# Designing a nanobody against KhpA

A surface that mixes exposed hydrocarbon with charges of both signs poses a double problem: a binder must cover the greasy patches without stranding a charge or bringing like charges together. The target here, the RNA-binding protein KhpA from candidate-phyla bacteria, presents such a surface across its helices and strands, next to an arginine-rich tail. All structures and effects described below are predictions from a structural model, unverified by experiment.

Target sequence: MRDLLAYLVHSLVDDPQRVQLDCVETLEVSIFYVRANRGDVGRILGKQGQTIEDIRRVMEAVAARLGREVIIDMVDQSKRRSGRRRSPASS

Starting nanobody: QVQLQESGGGLVQAGGSLRLSCTASGRTSSLAVMGWFRQAPGKDREFVAAINVRLGNTDNAGSVKGRFTISRDNAKNTVYLQMNSLKPEDTAVYYCAAGYLVHNLDEEDASYWGQGTQVTVSS

Computed backbone of the complex, before any changes:
């Protein structure tokens, strides 16, 4: 499952070498975190999230044949600095 | 396109409870997160709670932890905010929000917003 997800994601982005795939495995569920820069997050999501939903459907079909669930979450790499720059606007 | 509709706001005495609802309609299948923000008069809008609509894990602001509980009904595309032990400082307009990025439901990354529902807590 990891290699298929990597293939699909790398085909969509400008900078495949900066995409990180982290996986948390249990007996029944594989959880993938796809980390990318902000521009590439948008490419993976697609318009109104249509592209990531298509990726999920493919991955869910593969996982189901293996008797597993799969969950795929997108992470914007810049958000590790949460609260990054607060506007002081309502002063 | 996704539309969010809040309900359940109103006037309540301090110590009381309210339950807010937010129903998503439209192209909802790709949403990853739904949650709540609030804005008191003269203050910045602040995060209250969020739920991952696939995993079900939640996150609450420290100021409401232990008092507010977010939950979901995926069959109805609805999230709830159960607000207990309400205080006058909880008085605000409560906004439903939704987005595609689970890790980061913050104001800048929310893609969709409801119109807001007023919650007023009197002493």
């Amino acid at each position: 499952m990891r290699d298929l997800l990597a293939y699909l994601v790398h085909s969509l982005v400008d900078d495949p070498q900066r995409v990180q795939l982290d996986c948390v495995e249990t007996l029944e569920v594989s959880i993938f975190y796809v980390r990318a820069n902000r521009g590439d997050v948008g490419r993976i999501l697609g318009k109104q999230g249509q592209t990531i939903e298509d990726i999920r459907r493919v991955m869910e079909a593969v996982a189901a044949r293996l008797g597993r669930e799969v969950i795929i979450d997108m992470v914007d790499q810049s958000k590790r600095r949460s609260g990054r720059r607060r506007s002081p606007a309502s002063s | 396109q996704v539309q969010l509709q809040e309900s359940g706001g109103g006037l309540v005495q301090a110590g009381g409870s309210l339950r807010l609802s937010c129903t998503a309609s439209g192209r909802t299948s790709s949403l990853a997160v739904m949650g709540w923000f609030r804005q008191a008069p003269g203050k910045d809008r602040e995060f209250v709670a969020a739920i991952n609509v696939r995993l079900g894990n939640t996150d609450n602001a420290g100021s409401v932890k232990g008092r507010f509980t977010i939950s979901r009904d995926n069959a109805k595309n609805t999230v709830y905010l159960q607000m207990n032990s309400l205080k006058p400082e909880d008085t605000a307009v409560y906004y439903c929000a939704a987005g595609y990025l689970v890790h980061n439901l913050d104001e800048e990354d929310a893609s969709y917003w409801g119109q807001g529902t007023q919650v007023t807590v009197s002493s």

Numbering runs sequentially along each chain and follows no antibody scheme. At the start, the nanobody's CDR1 loop lies by target Q48 and G49, while CDR2 meets target I31, E53, I71 and D73. CDR3 stretches from target L45 to V75, and its acidic residues pair with target R38 and K79. Each variant is made from, and compared with, the working design, meaning the best so far.

## S30V

S30V, in CDR1, is predicted to strengthen binding. Serine hydrogen-bonds to the backbone of target Q48 and rests against G49, whereas valine leans on target E53, in a helix. Binder R27 also gains a salt bridge to that glutamate, and binder S29 a hydrogen bond. The benefit may therefore come from the way the whole loop settles around this acid. V30 joins the working design.

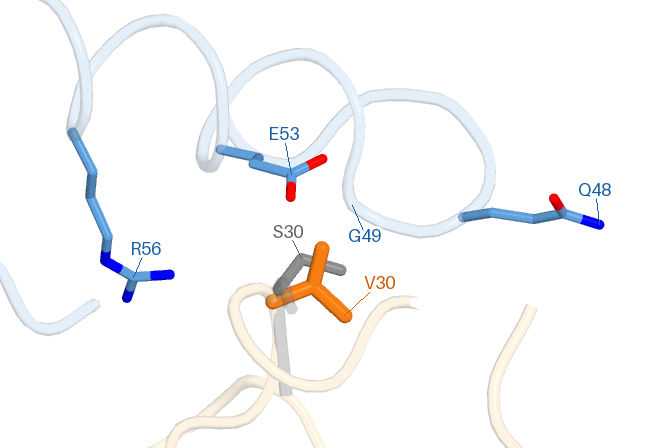
S30V near target Q48, G49, E53 and R56, with the old side chain gray, the new one orange and target residues blue. Dashes in these pictures mark polar contacts in a single prediction; the text goes by what most predictions agree on, which may be fewer bonds.

## D59N/N104W/D106S

D59N/N104W/D106S is predicted to weaken binding sharply. In the working design, D59 in CDR2 and D106 in CDR3 form salt bridges with R84 and K79 of the target's tail, which binder N104 only grazes. The variant cannot be placed reliably on the target. Removing acids and adding a bulky indole could each hurt, but their effects are inseparable here.

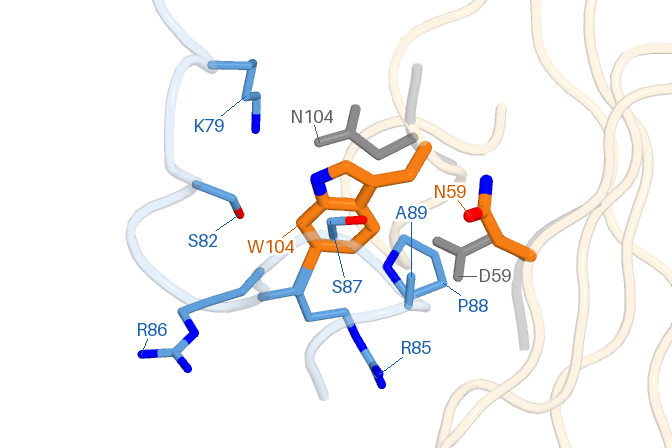
N104W and D59N with target tail residues including K79, S82, R85 and R86.

## R27L/D59N

R27L/D59N is expected to reduce affinity. In CDR1, R27 hydrogen-bonds to target Q50 and pairs with target E53; leucine can do neither and merely brushes Q50. Binder N59 loses the aspartate's bridge to target R84. Binder Q1 gains a backbone hydrogen bond to target Q48, apparently too little to repay the lost ion pairs.

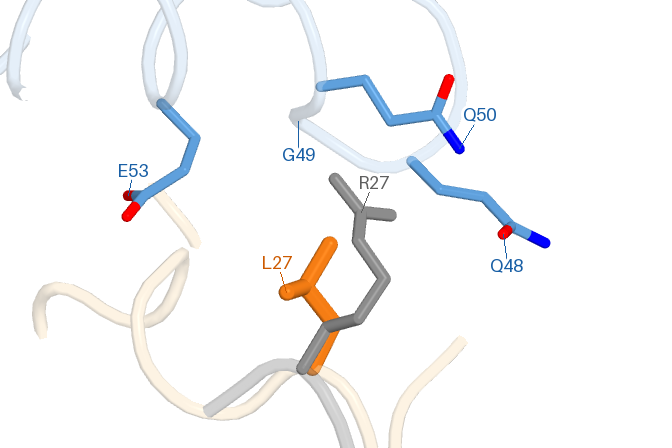
R27L beside target Q48, G49, Q50 and E53.

## N57I/Y100F/H103F

N57I/Y100F/H103F is predicted to stabilize the complex. In CDR3, H103 touches target V75, while phenylalanine also reaches target Y33 and R81. F100 keeps the tyrosine's contacts with target L45 and Q48, though not G49. In CDR2, I57 skims target Y33, which binder L55 now contacts too. Better nonpolar cover for this strand tyrosine is a plausible explanation, although no single mutation can take the credit. All three are carried forward.

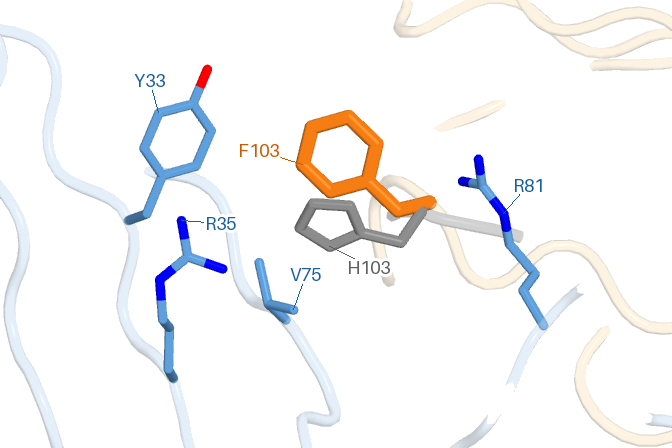
H103F among target Y33, R35, V75 and R81.

## N52F/N104D

N52F/N104D is predicted to destabilize the complex severely. N52, in CDR2, hydrogen-bonds to target D73, which a phenyl ring cannot do, and neither new residue finds a lasting partner. The nanobody shifts: CDR1 gains contacts, but binder F100, L101 and F103 lose target Q48, L45 and Y33, respectively. This loosening of CDR3 may matter more than the missing hydrogen bond.

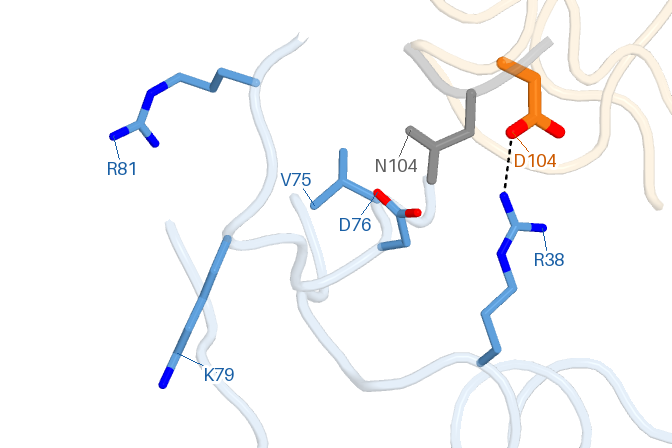
N104D with target R38, V75, D76, K79 and R81.

## N104G/D109Y

N104G/D109Y, both in CDR3, is predicted to weaken binding. Tyrosine replaces the salt bridge from D109 to target K79 with a hydrogen bond to target D76 and contact with both residues. Glycine trades the asparagine's faint contacts for a faint one with target S82. Binder E108 gains a bridge to target R38, but binder L55 leaves target Y33. Either the lost charge or a floppier loop could be responsible.

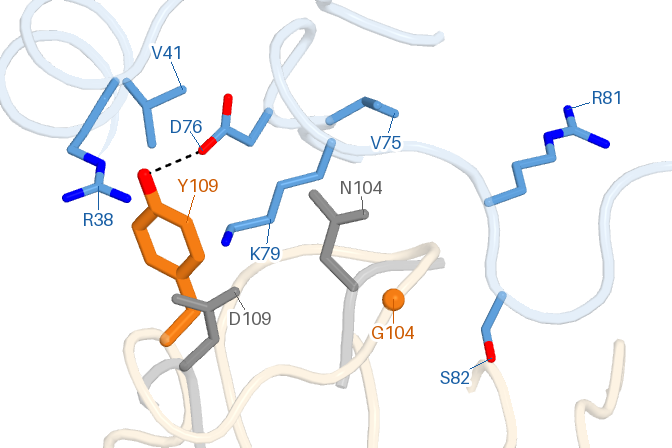
D109Y and N104G near target R38, D76, K79 and S82.

## R54K/F103I

R54K/F103I is expected to reduce affinity greatly. R54, in CDR2, lies along target R56 and I71 and pairs with target D73, while binder F103 covers target Y33, V75 and R81. The model finds no dependable arrangement for the variant. Lysine preserves charge and isoleucine preserves hydrophobicity, but both give up a flat group, so shape may be what is missing.

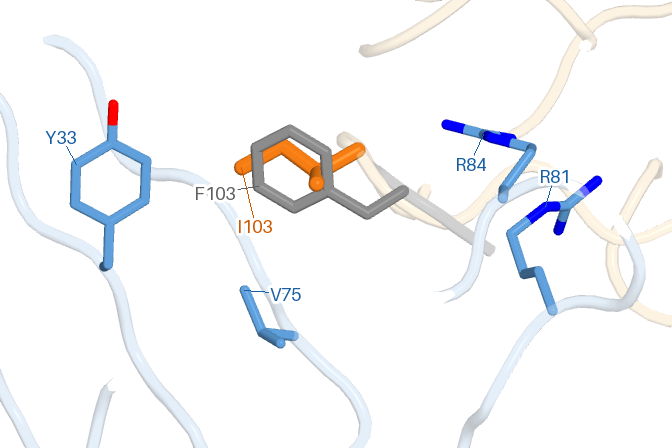
F103I near target Y33, V75, R81 and R84.

## R27H/I57Y/E108Y

R27H/I57Y/E108Y is predicted to weaken binding substantially. Histidine, shorter and mostly neutral, loses the arginine's links to target Q48, Q50 and E53. Binder Y57 makes no stable contact, and Y108 in CDR3 only grazes target R86. Binder L55 and L101 also release target Y33 and L45. Both variants that replace R27 fare worse, suggesting that its charge helps, though neither changes it alone.

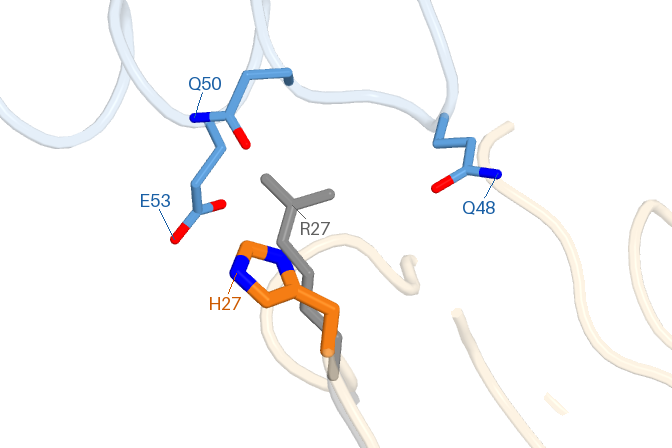
R27H beside target Q48, Q50 and E53.

## L55I/E108V

L55I/E108V is predicted to destabilize the complex strongly. L55 nestles among I31, Y33 and I71 on the target's strands, whereas binder E108 has no persistent partner in the working design. The variant's position on the target is uncertain. Moving a branch closer to the backbone could spoil the leucine's fit, but an effect of valine on CDR3 cannot be excluded.

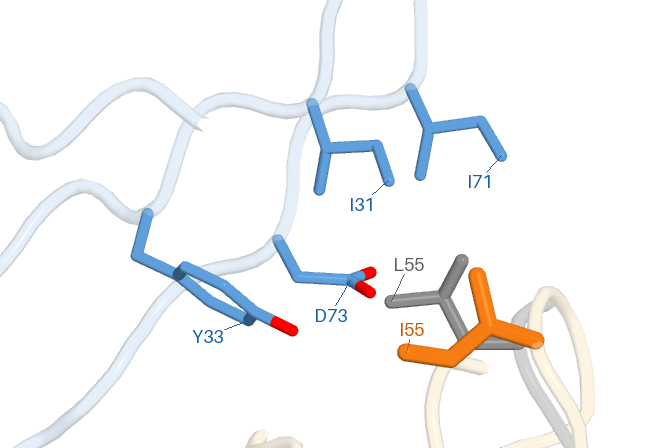
L55I, with the variant laid onto the earlier design's pose, near target I31, Y33, I71 and D73.

## F100Y/F103G/N104D

F100Y/F103G/N104D is expected to leave affinity about the same. Y100 retains target L45 and Q48 and adds G49, while glycine surrenders the contacts of F103. The nanobody moves, bringing binder D104 and framework F47 against target R84 and breaking the bridge from binder R54 to target D73. Gains may offset losses, so the ring at binder position 103 seems dispensable in this setting. The working design is unchanged.

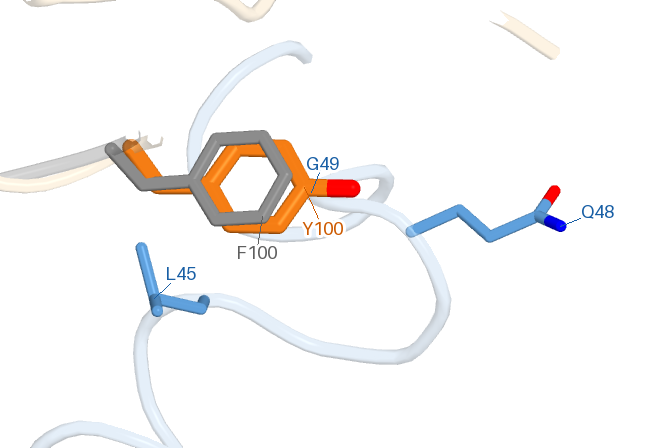
F100Y against target L45, Q48 and G49.

## V30G

V30G is predicted to have little effect on binding. Without the valine side chain, this position only brushes target E53 and R56. The binder shifts and its N52 loses target D73, but binder R54 leaves the like-charged target R56 to pair with target E60, and the backbone of binder F100 hydrogen-bonds to R56. These exchanges may compensate for the smaller residue. V30 stays.

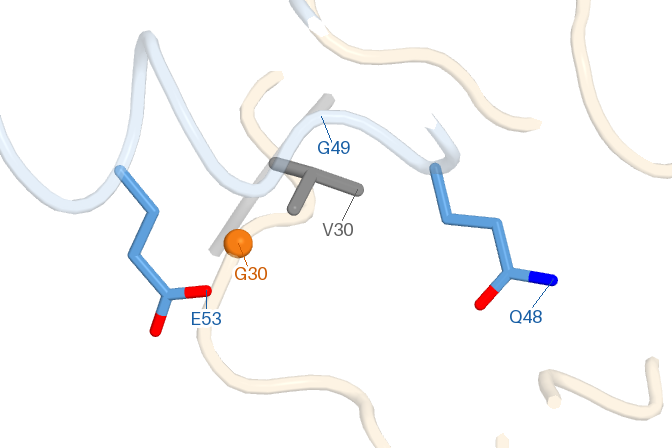
V30G near target Q48, G49 and E53.

## Y112L

Y112L, at the end of CDR3, is expected to reduce affinity markedly. Tyrosine has only a glancing contact with target Q48, and leucine has no steady one. So small a difference does not explain the result; the ring may instead support the loop's shape.

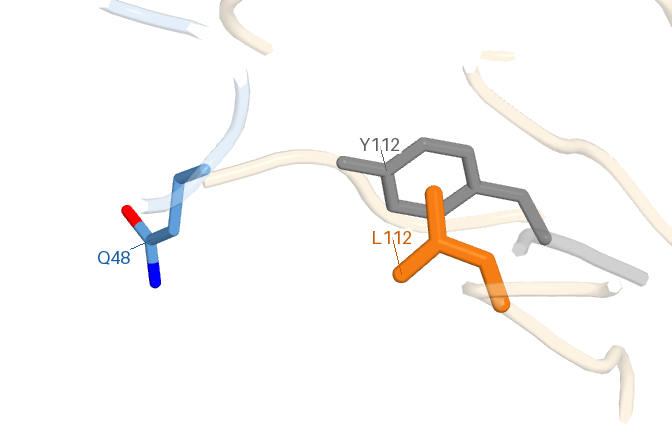
Y112L near target Q48.

## E107Q

E107Q is predicted to leave the stability of the complex essentially unchanged. Neither glutamate nor glutamine at this CDR3 position holds on to the target, which fits a charge that contributes little. The mutation is not retained.

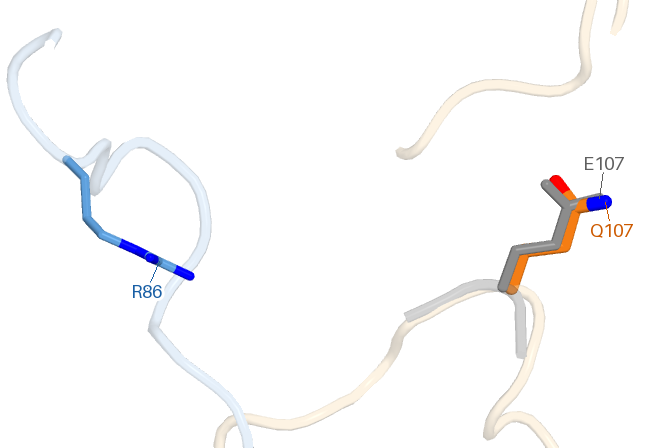
E107Q near target R86.

## F100S

F100S is predicted to weaken binding. The phenyl ring lies against target L45 and Q48, but serine only just reaches target L45 and M74. As the binder shifts, its L101 loses target L45 and its N52 loses target D73, although its S29 gains a backbone hydrogen bond to target R56. A small polar residue probably leaves the helix leucine poorly covered.

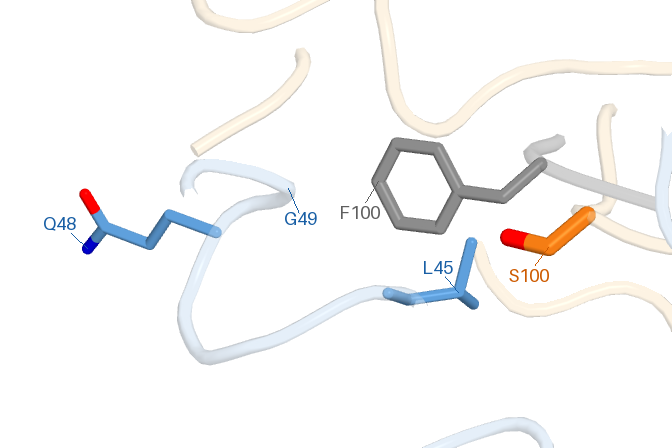
F100S beside target L45, Q48 and G49.

## L101Y/D109R

L101Y/D109R, both in CDR3, is predicted to strengthen binding greatly. Tyrosine meets the same target residues as leucine, V41, L45 and M74, and may fill the space between helix and strand more completely. The charge reversal exchanges a salt bridge to target K79 for one to target D76, plus a hydrogen bond to target S78.

The binder also shifts, so that its R54 moves from target R56 to E60, its F100 backbone bonds to target R56, and its N52 releases target D73. V30G shows a similar rearrangement with no net gain, which suggests that the new side chains matter, though their shares are unknown. Both enter the working design.

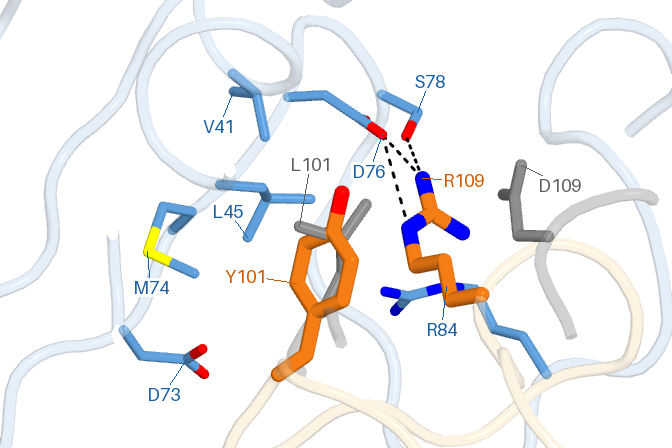
L101Y and D109R with target V41, L45, M74, D76 and S78.

## S29K/V102K

S29K/V102K is predicted to destabilize the complex drastically. S29, in CDR1, hydrogen-bonds to target E53. V102, in CDR3, sits against target I71 and D73 and makes a backbone hydrogen bond to D73. Although each lysine replaces a residue next to a target acid, the variant has no trustworthy placement, so its contacts cannot be read.

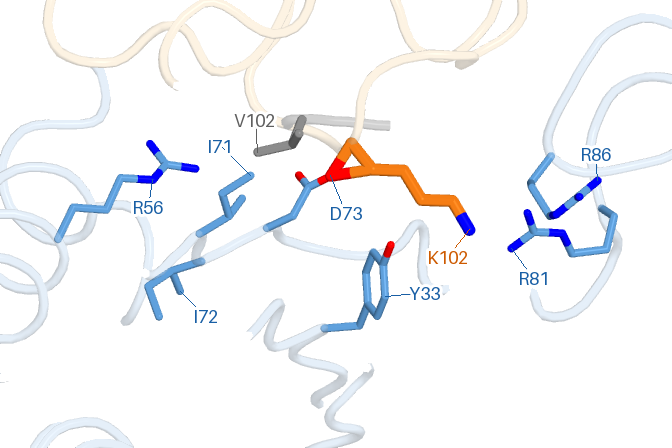
V102K near target Y33, R56, I71, I72 and D73.

## V102K

V102K alone is also expected to reduce affinity greatly. The model again fails to settle on a binding arrangement, so this mutation could account for the previous result without S29K. Valine is compact and favors an extended backbone, which suits its place against target I71 and D73. A long, charged lysine probably disrupts that fit, whatever the attraction of the aspartate.

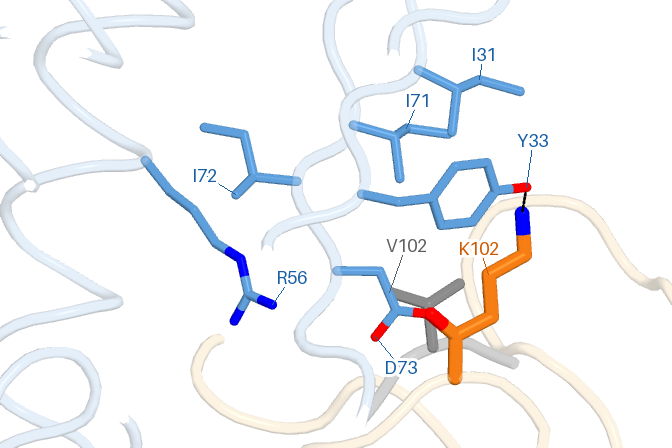
V102K with target I31, Y33, R56, I71, I72 and D73.

## The resulting design

The best design overall carries S30V/N57I/Y100F/L101Y/H103F/D109R. It is predicted to bind far more strongly than the starting nanobody, and its interface is modelled with confidence.

Final sequence: QVQLQESGGGLVQAGGSLRLSCTASGRTSVLAVMGWFRQAPGKDREFVAAINVRLGITDNAGSVKGRFTISRDNAKNTVYLQMNSLKPEDTAVYYCAAGFYVFNLDEERASYWGQGTQVTVSS

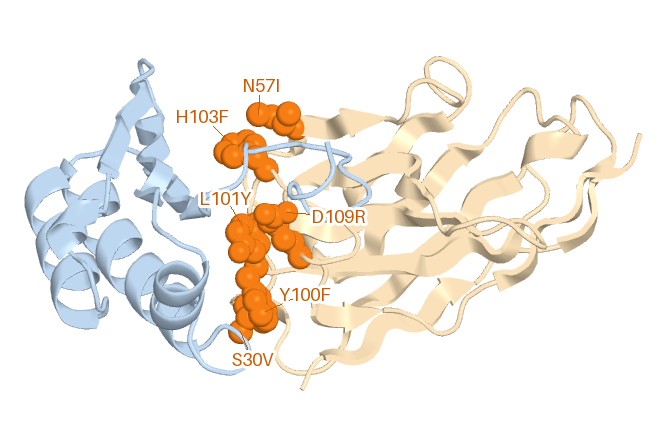
The final complex, with the target pale blue, the binder pale orange and side chains that differ from the start shown as orange spheres.

## What KhpA asks of a binder

The predictions favor a nonpolar center built from CDR3. Aromatic rings at binder positions 100 and 101 cover target L45 and its neighbors, including V41 and M74. Compact V102 and aromatic F103 lie along target I71 and D73, both making backbone hydrogen bonds to D73, and F103 extends to target I31 and Y33. Binder L55 adds cover for target V29 and I71.

Around this center, the predictions favor arginines facing target acids: binder R27 with E53, R54 with E60, and R109 with D76. Binder S29 and V30 also meet target E53, and binder E108 pairs with target R38. Much of this support comes from combined mutations, so individual contributions remain uncertain.

The clearest changes to avoid are lysine at binder position 102, serine at 100 and leucine at 112, each predicted to weaken binding on its own. Replacing R27, R54 or L55 also calls for caution, whereas glycine at 30 and glutamine at 107 appear tolerated where they were tried.